An arginine juts from a helix of the enamine/imine deaminase from Budviciaceae, offering a binder both a charged tip to pair with and a long stem to lean on. It belongs to the site covered by our 70-residue, two-helix minibinder.

Target sequence: MRKTGWFFIIAATLFSAGVSQAAQRNVITPEGAKPSKLFSPAIEANGLIFTSGQLALDPASGKIEGDIEAQTRQAMKNLQTVLAAGGSSLDHLVKINIYLKNIDDYAKMNQVYVTFFNGAPPARTALQVGNIPMDGLIEIEGIAVKR

Starting binder: DEERRRRLEAAHRRYKRLDGTYTRLTDELAAALAAEDSEEVRRRIASLRQQLAVVFEKMVATVAEIRRLQ

A model of the two together, with the target as the first chain:
Amino acid sequence: MRKTGWFFIIAATLFSAGVSQAAQRNVITPEGAKPSKLFSPAIEANGLIFTSGQLALDPASGKIEGDIEAQTRQAMKNLQTVLAAGGSSLDHLVKINIYLKNIDDYAKMNQVYVTFFNGAPPARTALQVGNIPMDGLIEIEGIAVKR
Amino acid sequence: DEERRRRLEAAHRRYKRLDGTYTRLTDELAAALAAEDSEEVRRRIASLRQQLAVVFEKMVATVAEIRRLQ
């Protein structure tokens, strides 16, 4: 049979507009935080949030007070506040670094720390350091995905 | 002024009360996390986490008020 069945394959040219995402970074500042020339509270870049180290500063008094349990609780609340200002949360952390003045506080720190996570906690480093600013017992920093 | 000072003192007292509540709730949550797993314990944990979220939001708002009044 000389039947020329011409099948026109319409090649739909998909213009995938390659979105060139320029690298950008945004400063994250909690409401009413005191400005600093030395560091930002956090930086957001490429869907990630990098926080400065959080001391156990009481945001109402501006002081560091209490034992390792109290200071762990306060440092974790401060981290939560910074992440929330960036549109994220503790359950979006991918990495946390914990710096202890004294490694003997490790177990007491963990007893408080565990209460801040629902589900799988982030990857973690915890270690003793030589000193912490303002005579703090703990300093905590984190990396989170933006929500 | 005298009204601003009074409001600032009230905000500090409210913050301290909220912080005490937050501390108690985290202690209760730590105890619940250490308990034997059960549906009742899981519901208790969920309730404590919800209460903590509410208290935390109130604490954040109170800090903002303190900073505004200073």

All structures and binding outcomes here are computed rather than measured.

That arginine is the target's R73, and at the start it meets Y22, T23, T26 and D27 on the binder's first helix. Both binder helices also reach a target loop around A60 on one side and a helix end around T115 on the other. Each mutant is made from the working design, the best one so far, and compared with it.

Does F56L together with A64M make the binder stick better?

Result: No, predicted binding is far worse. On the binder's second helix, F56 rests against the target's K77, Q80 and T81, and the smaller leucine loses T81. M64 settles against the target's E31, which alanine only grazed, while binder Y15 loses its hydrogen bond to target D58. Either substitution could be responsible, and neither is kept.

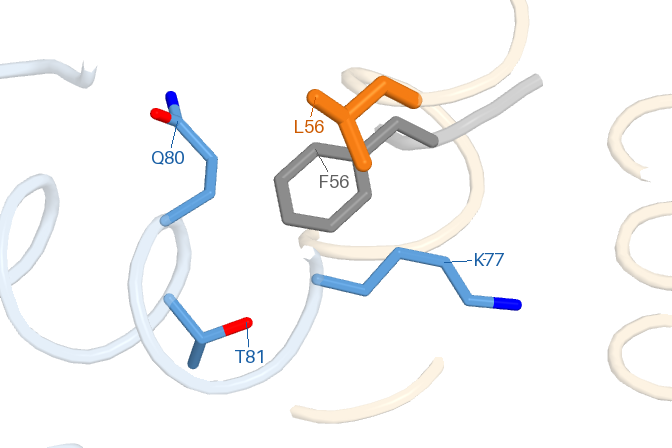
F56L beside target K77, Q80 and T81, with the old side chain gray, the new one orange and target residues blue. In every panel, a dashed line is a polar contact in that particular model; the description keeps to bonds found in a majority of the models.

True or false: Y15R boosts the binder's affinity.

Result: False; predicted affinity drops sharply. Y15, on the first helix, hydrogen-bonds to the target's D58 and lies against D58 and A60. Arginine forms a salt bridge with D58 but gives up that packing, and binder H12 also leaves A60. Binder R67 gains a hydrogen bond to the target's P59 backbone, yet the new polar contacts seem a poor exchange for a close fit against this loop.

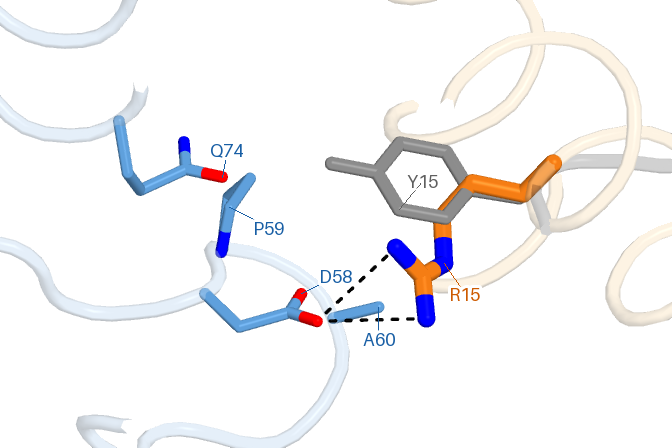
Y15R with target D58, P59, A60 and Q74.

True or false: the mutant carrying F56Y and A64R binds less tightly than the working design.

Result: False; it is predicted to bind more tightly. Tyrosine keeps a ring against the target's K77 and Q80, and its hydroxyl allows hydrogen bonds to the side chain and backbone of T81. R64 forms a salt bridge with target E31, and binder T23 gains a hydrogen bond to target R73. The credit cannot be divided, and both substitutions enter the working design.

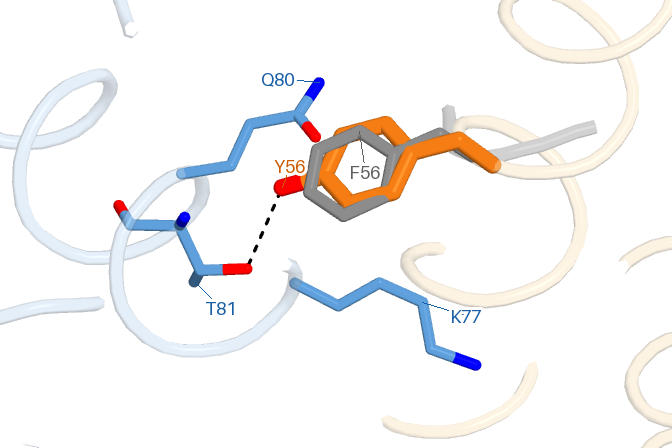
F56Y with target K77, Q80 and T81.

How is binding affected by T23N?

Result: Negatively, by a large predicted margin. Threonine and asparagine at this first-helix position both touch the target's R73 and hydrogen-bond to it, so the contacts do not explain the loss. T23 stays.

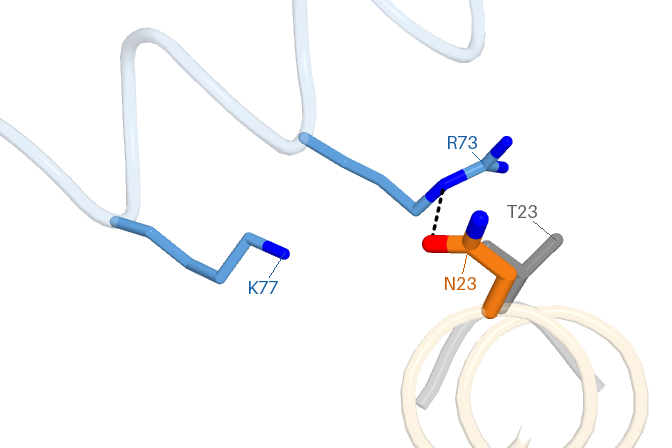
T23N near target R73 and K77.

Does R49I help or hurt?

Result: It hurts predicted binding badly. From the second helix, R49 hydrogen-bonds to the target's N118 and to the backbone of T115 and F117, where a helix gives way to a loop. An isoleucine side chain cannot make such bonds. That may be the cause, but the mutant cannot be placed reliably on the target, so its contacts are unknown.

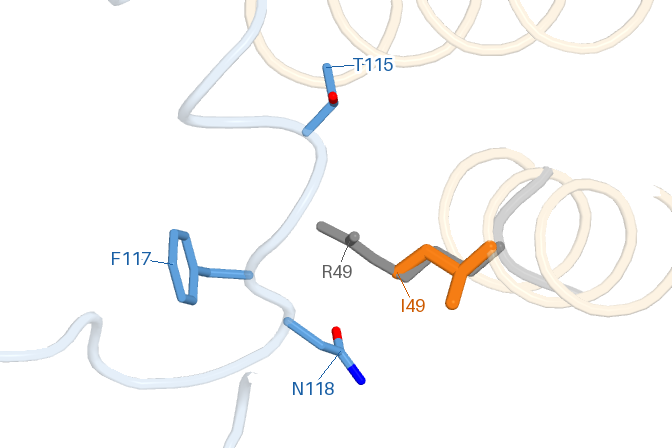
R49I laid onto the earlier design's pose, with target T115, F117 and N118.

Does Y15H give the binder a better grip?

Result: Yes, predicted binding improves. Histidine stays against the target's A60 but drops tyrosine's contacts with D58, and binder H12 loses its touch on A60. These losses do not explain a gain, though they suggest that bonding to D58 is dispensable. H15 joins the working design.

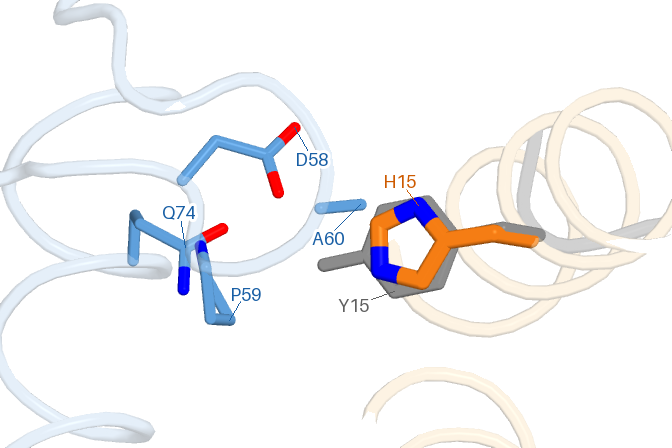
Y15H with target D58, P59, A60 and Q74.

True or false: R67H raises affinity.

Result: False; computed affinity stays about level. Near the end of the second helix, R67 hydrogen-bonds to the backbone of target E31 and touches G32. Histidine bonds to the backbone of target P59 instead, perhaps an even trade between loops. The working design keeps R67.

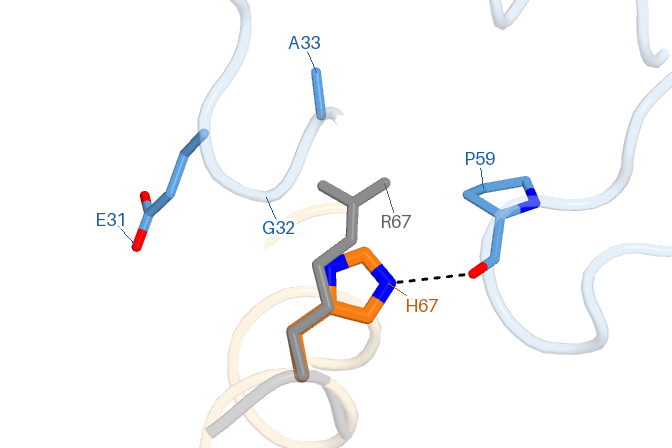
R67H among target E31, G32, A33 and P59.

True or false: the L33Y mutant binds less tightly than the working design.

Result: True, it is predicted to bind less tightly. L33, on the first helix, nestles against the target's V114 and T115. Tyrosine keeps both contacts and adds a hydrogen bond to the backbone of target F117. The contacts offer no reason for the decline, although the larger ring may fit less comfortably.

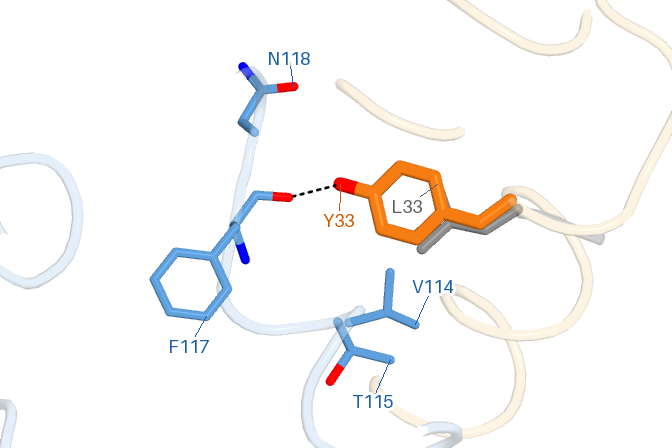
L33Y with target V114, T115, F117 and N118.

What does D27L do to binding?

Result: It weakens predicted binding greatly. In the working design, first-helix D27 only brushes the target's R73. Leucine makes no lasting target contact, and neighboring binder T26 loses its hydrogen bond to R73. A negative charge near that arginine may be useful even without close contact.

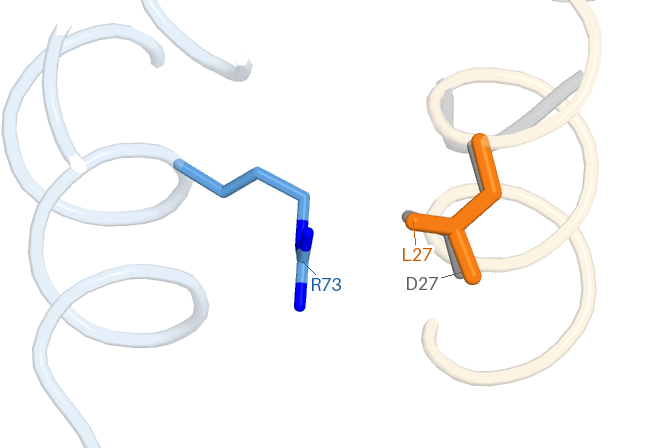
D27L beside target R73.

Does R49W help or hurt?

Result: It hurts predicted binding. Tryptophan lies against the target's F116, F117 and N118, and binder T26 gains contact with target T115, but arginine's hydrogen bonds are gone. The broad ring may partly compensate, which would explain why it costs less than isoleucine.

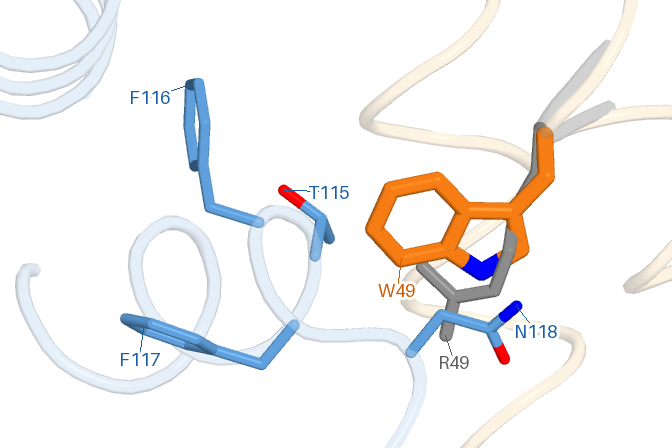
R49W with target T115, F116, F117 and N118.

Does R49I make the binder stick better now that H15 is in place?

Result: No, predicted binding is again far worse. As before, there is no trustworthy model of how the mutant sits. The likely cost is still the loss of arginine's hydrogen bonds to target T115, F117 and N118, and R49 stays.

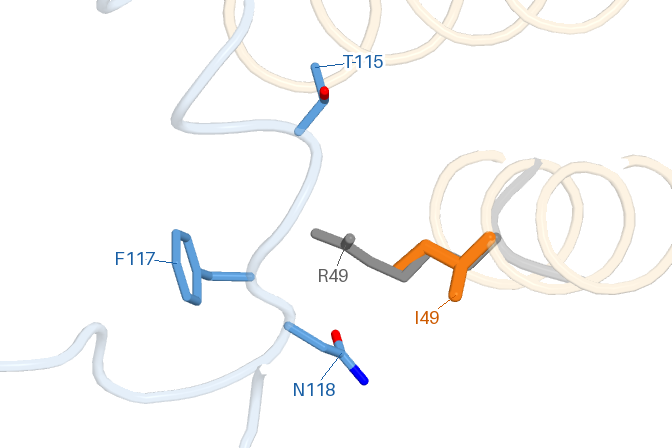
R49I overlaid on the earlier design's pose, beside target T115, F117 and N118.

True or false: L29M increases affinity.

Result: False; predicted affinity is roughly unchanged. Leucine and methionine at this first-helix position both rest on the target's T115. One medium-sized hydrophobic side chain appears to serve as well as the other, and L29 is retained.

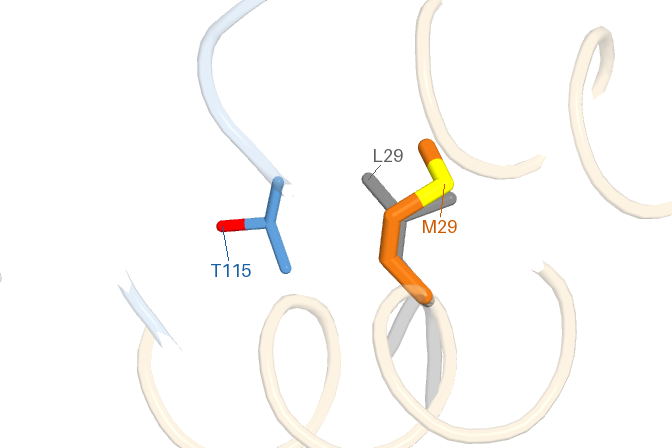
L29M beside target T115.

True or false: Y56Q loosens the binder's hold.

Result: True, the modelled hold is much weaker. Y56 presses on the target's Q80 and hydrogen-bonds to T81, whereas glutamine only skims K77, Q80 and T81. Glutamine can form hydrogen bonds too, but probably lacks the reach and rigid surface that the ring supplies here.

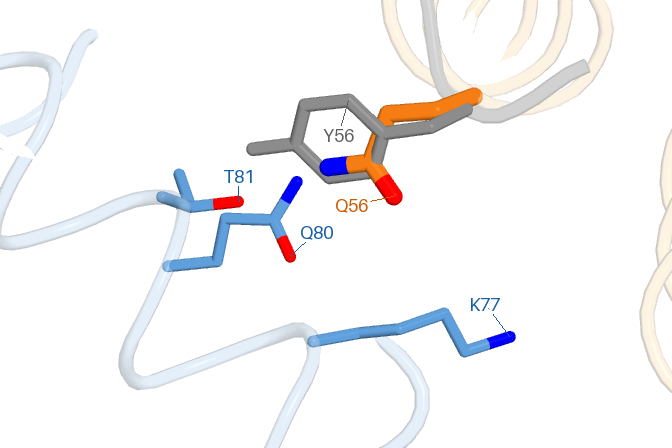
Y56Q with target K77, Q80 and T81.

How is binding affected by L29S?

Result: Negatively, according to the prediction. Serine still touches the target's T115, but binder Y22 loses its packing against target R73, and binder T26 its hydrogen bond to it. Since methionine is tolerated, hydrophobic bulk at position 29 may help seat this stretch of helix.

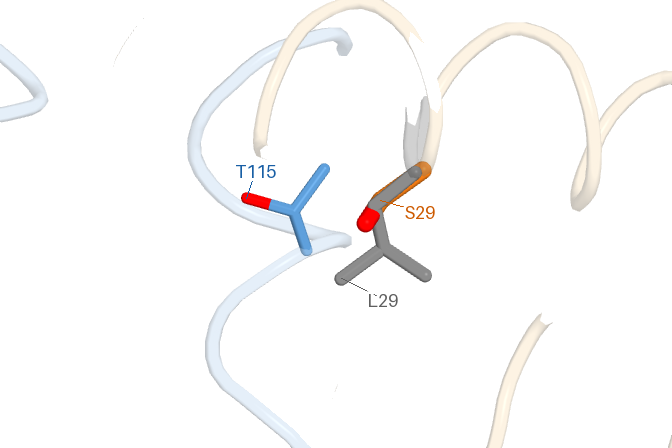
L29S beside target T115.

Does L52R help or hurt?

Result: It helps predicted binding. L52, on the second helix, has no consistent contact with the target. Arginine reaches across to hydrogen-bond with the side chain and backbone of target T115 and lies against T115 and F116.

Nearby, binder T26 gains contact with target T115 and loses its hydrogen bond to R73, while binder Y56 gains contact with target K77 and loses its bond to the T81 backbone. The improvement plausibly comes from putting an idle position to work at a helix end, where backbone oxygens are available. R52 is carried forward.

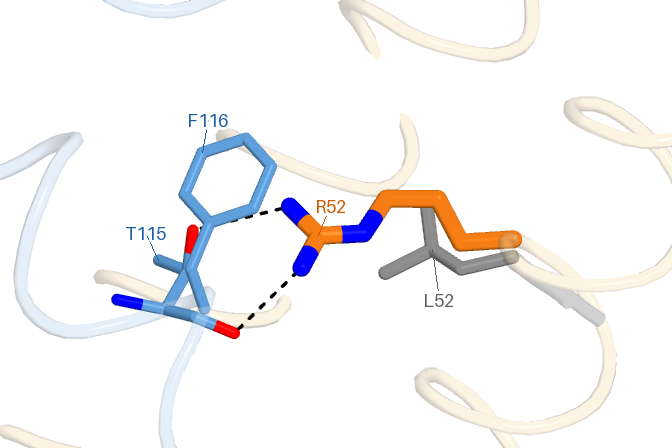
L52R with target T115 and F116.

Does H15N make the binder stick better?

Result: No, predicted binding stays roughly where it was. Histidine sits against the target's A60, while asparagine makes only glancing contact with D58 and A60. Close packing here therefore seems optional, and arginine's earlier penalty may owe more to its length or charge. H15 remains.

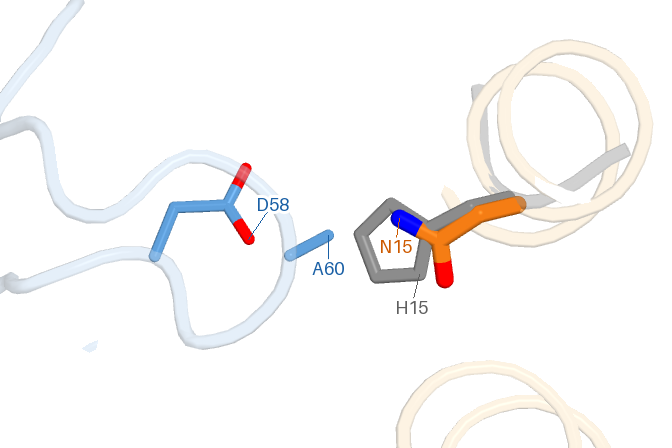
H15N near target D58 and A60.

True or false: Y56K boosts affinity.

Result: False; predicted affinity goes down. Lysine preserves contact with the target's K77 and a hydrogen bond to T81, but loses tyrosine's packing against Q80. It also brings a positive charge close to K77. Either could contribute, and Y56 stays.

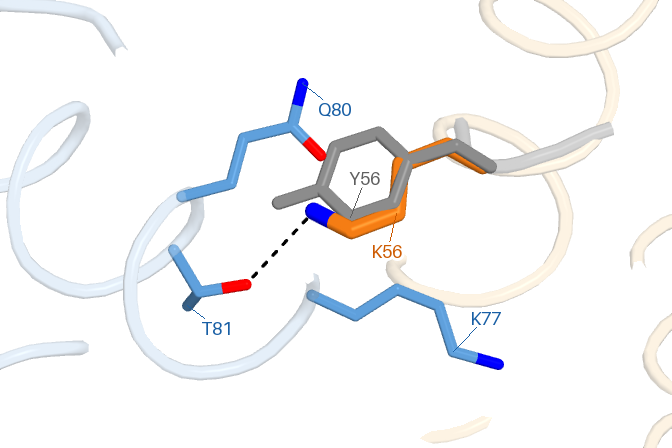
Y56K with target K77, Q80 and T81.

The best design overall carries Y15H, L52R, F56Y and A64R. It is predicted to bind far better than the starting binder, and its interface is modelled with confidence.

Final binder: DEERRRRLEAAHRRHKRLDGTYTRLTDELAAALAAEDSEEVRRRIASLRQQRAVVYEKMVATVREIRRLQ

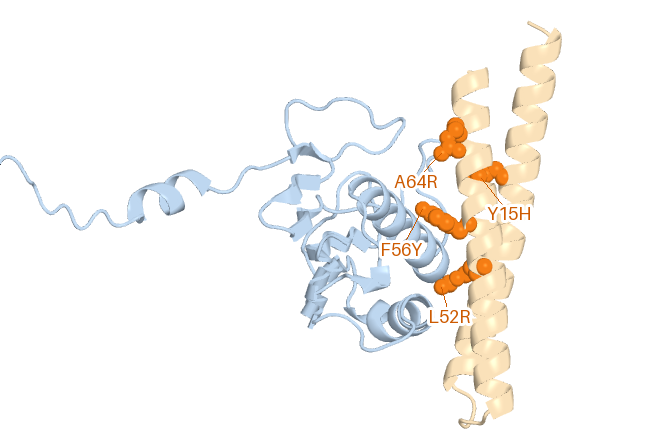
The whole final complex, with the target pale blue, the binder pale orange and side chains that differ from the start as orange spheres.

The predictions favor a binder that brings long hydrogen-bond donors to the target's helix end at T115 to N118, with arginine at both binder positions 49 and 52. Beside them, they favor medium-sized hydrophobic side chains: leucine or methionine at 29, and leucine at 33. Binder position 56 does best with tyrosine, which combines packing on target K77 and Q80 with a hydrogen bond to T81. Arginine at 64 complements target E31, though its contribution is never tested alone.

Around the target's R73, the predictions favor keeping binder T23 and D27. Binder D19 and Y22 also engage that target helix, but are never varied. There is more freedom at the target's loops, where binder position 15 accepts histidine or asparagine and 67 accepts arginine or histidine.

The binder substitutions to avoid are arginine at 15, asparagine at 23, leucine at 27, serine at 29, tyrosine at 33, isoleucine or tryptophan at 49, and glutamine or lysine at 56. As Y15R and L33Y show, a new salt bridge or hydrogen bond does not by itself mean better predicted binding.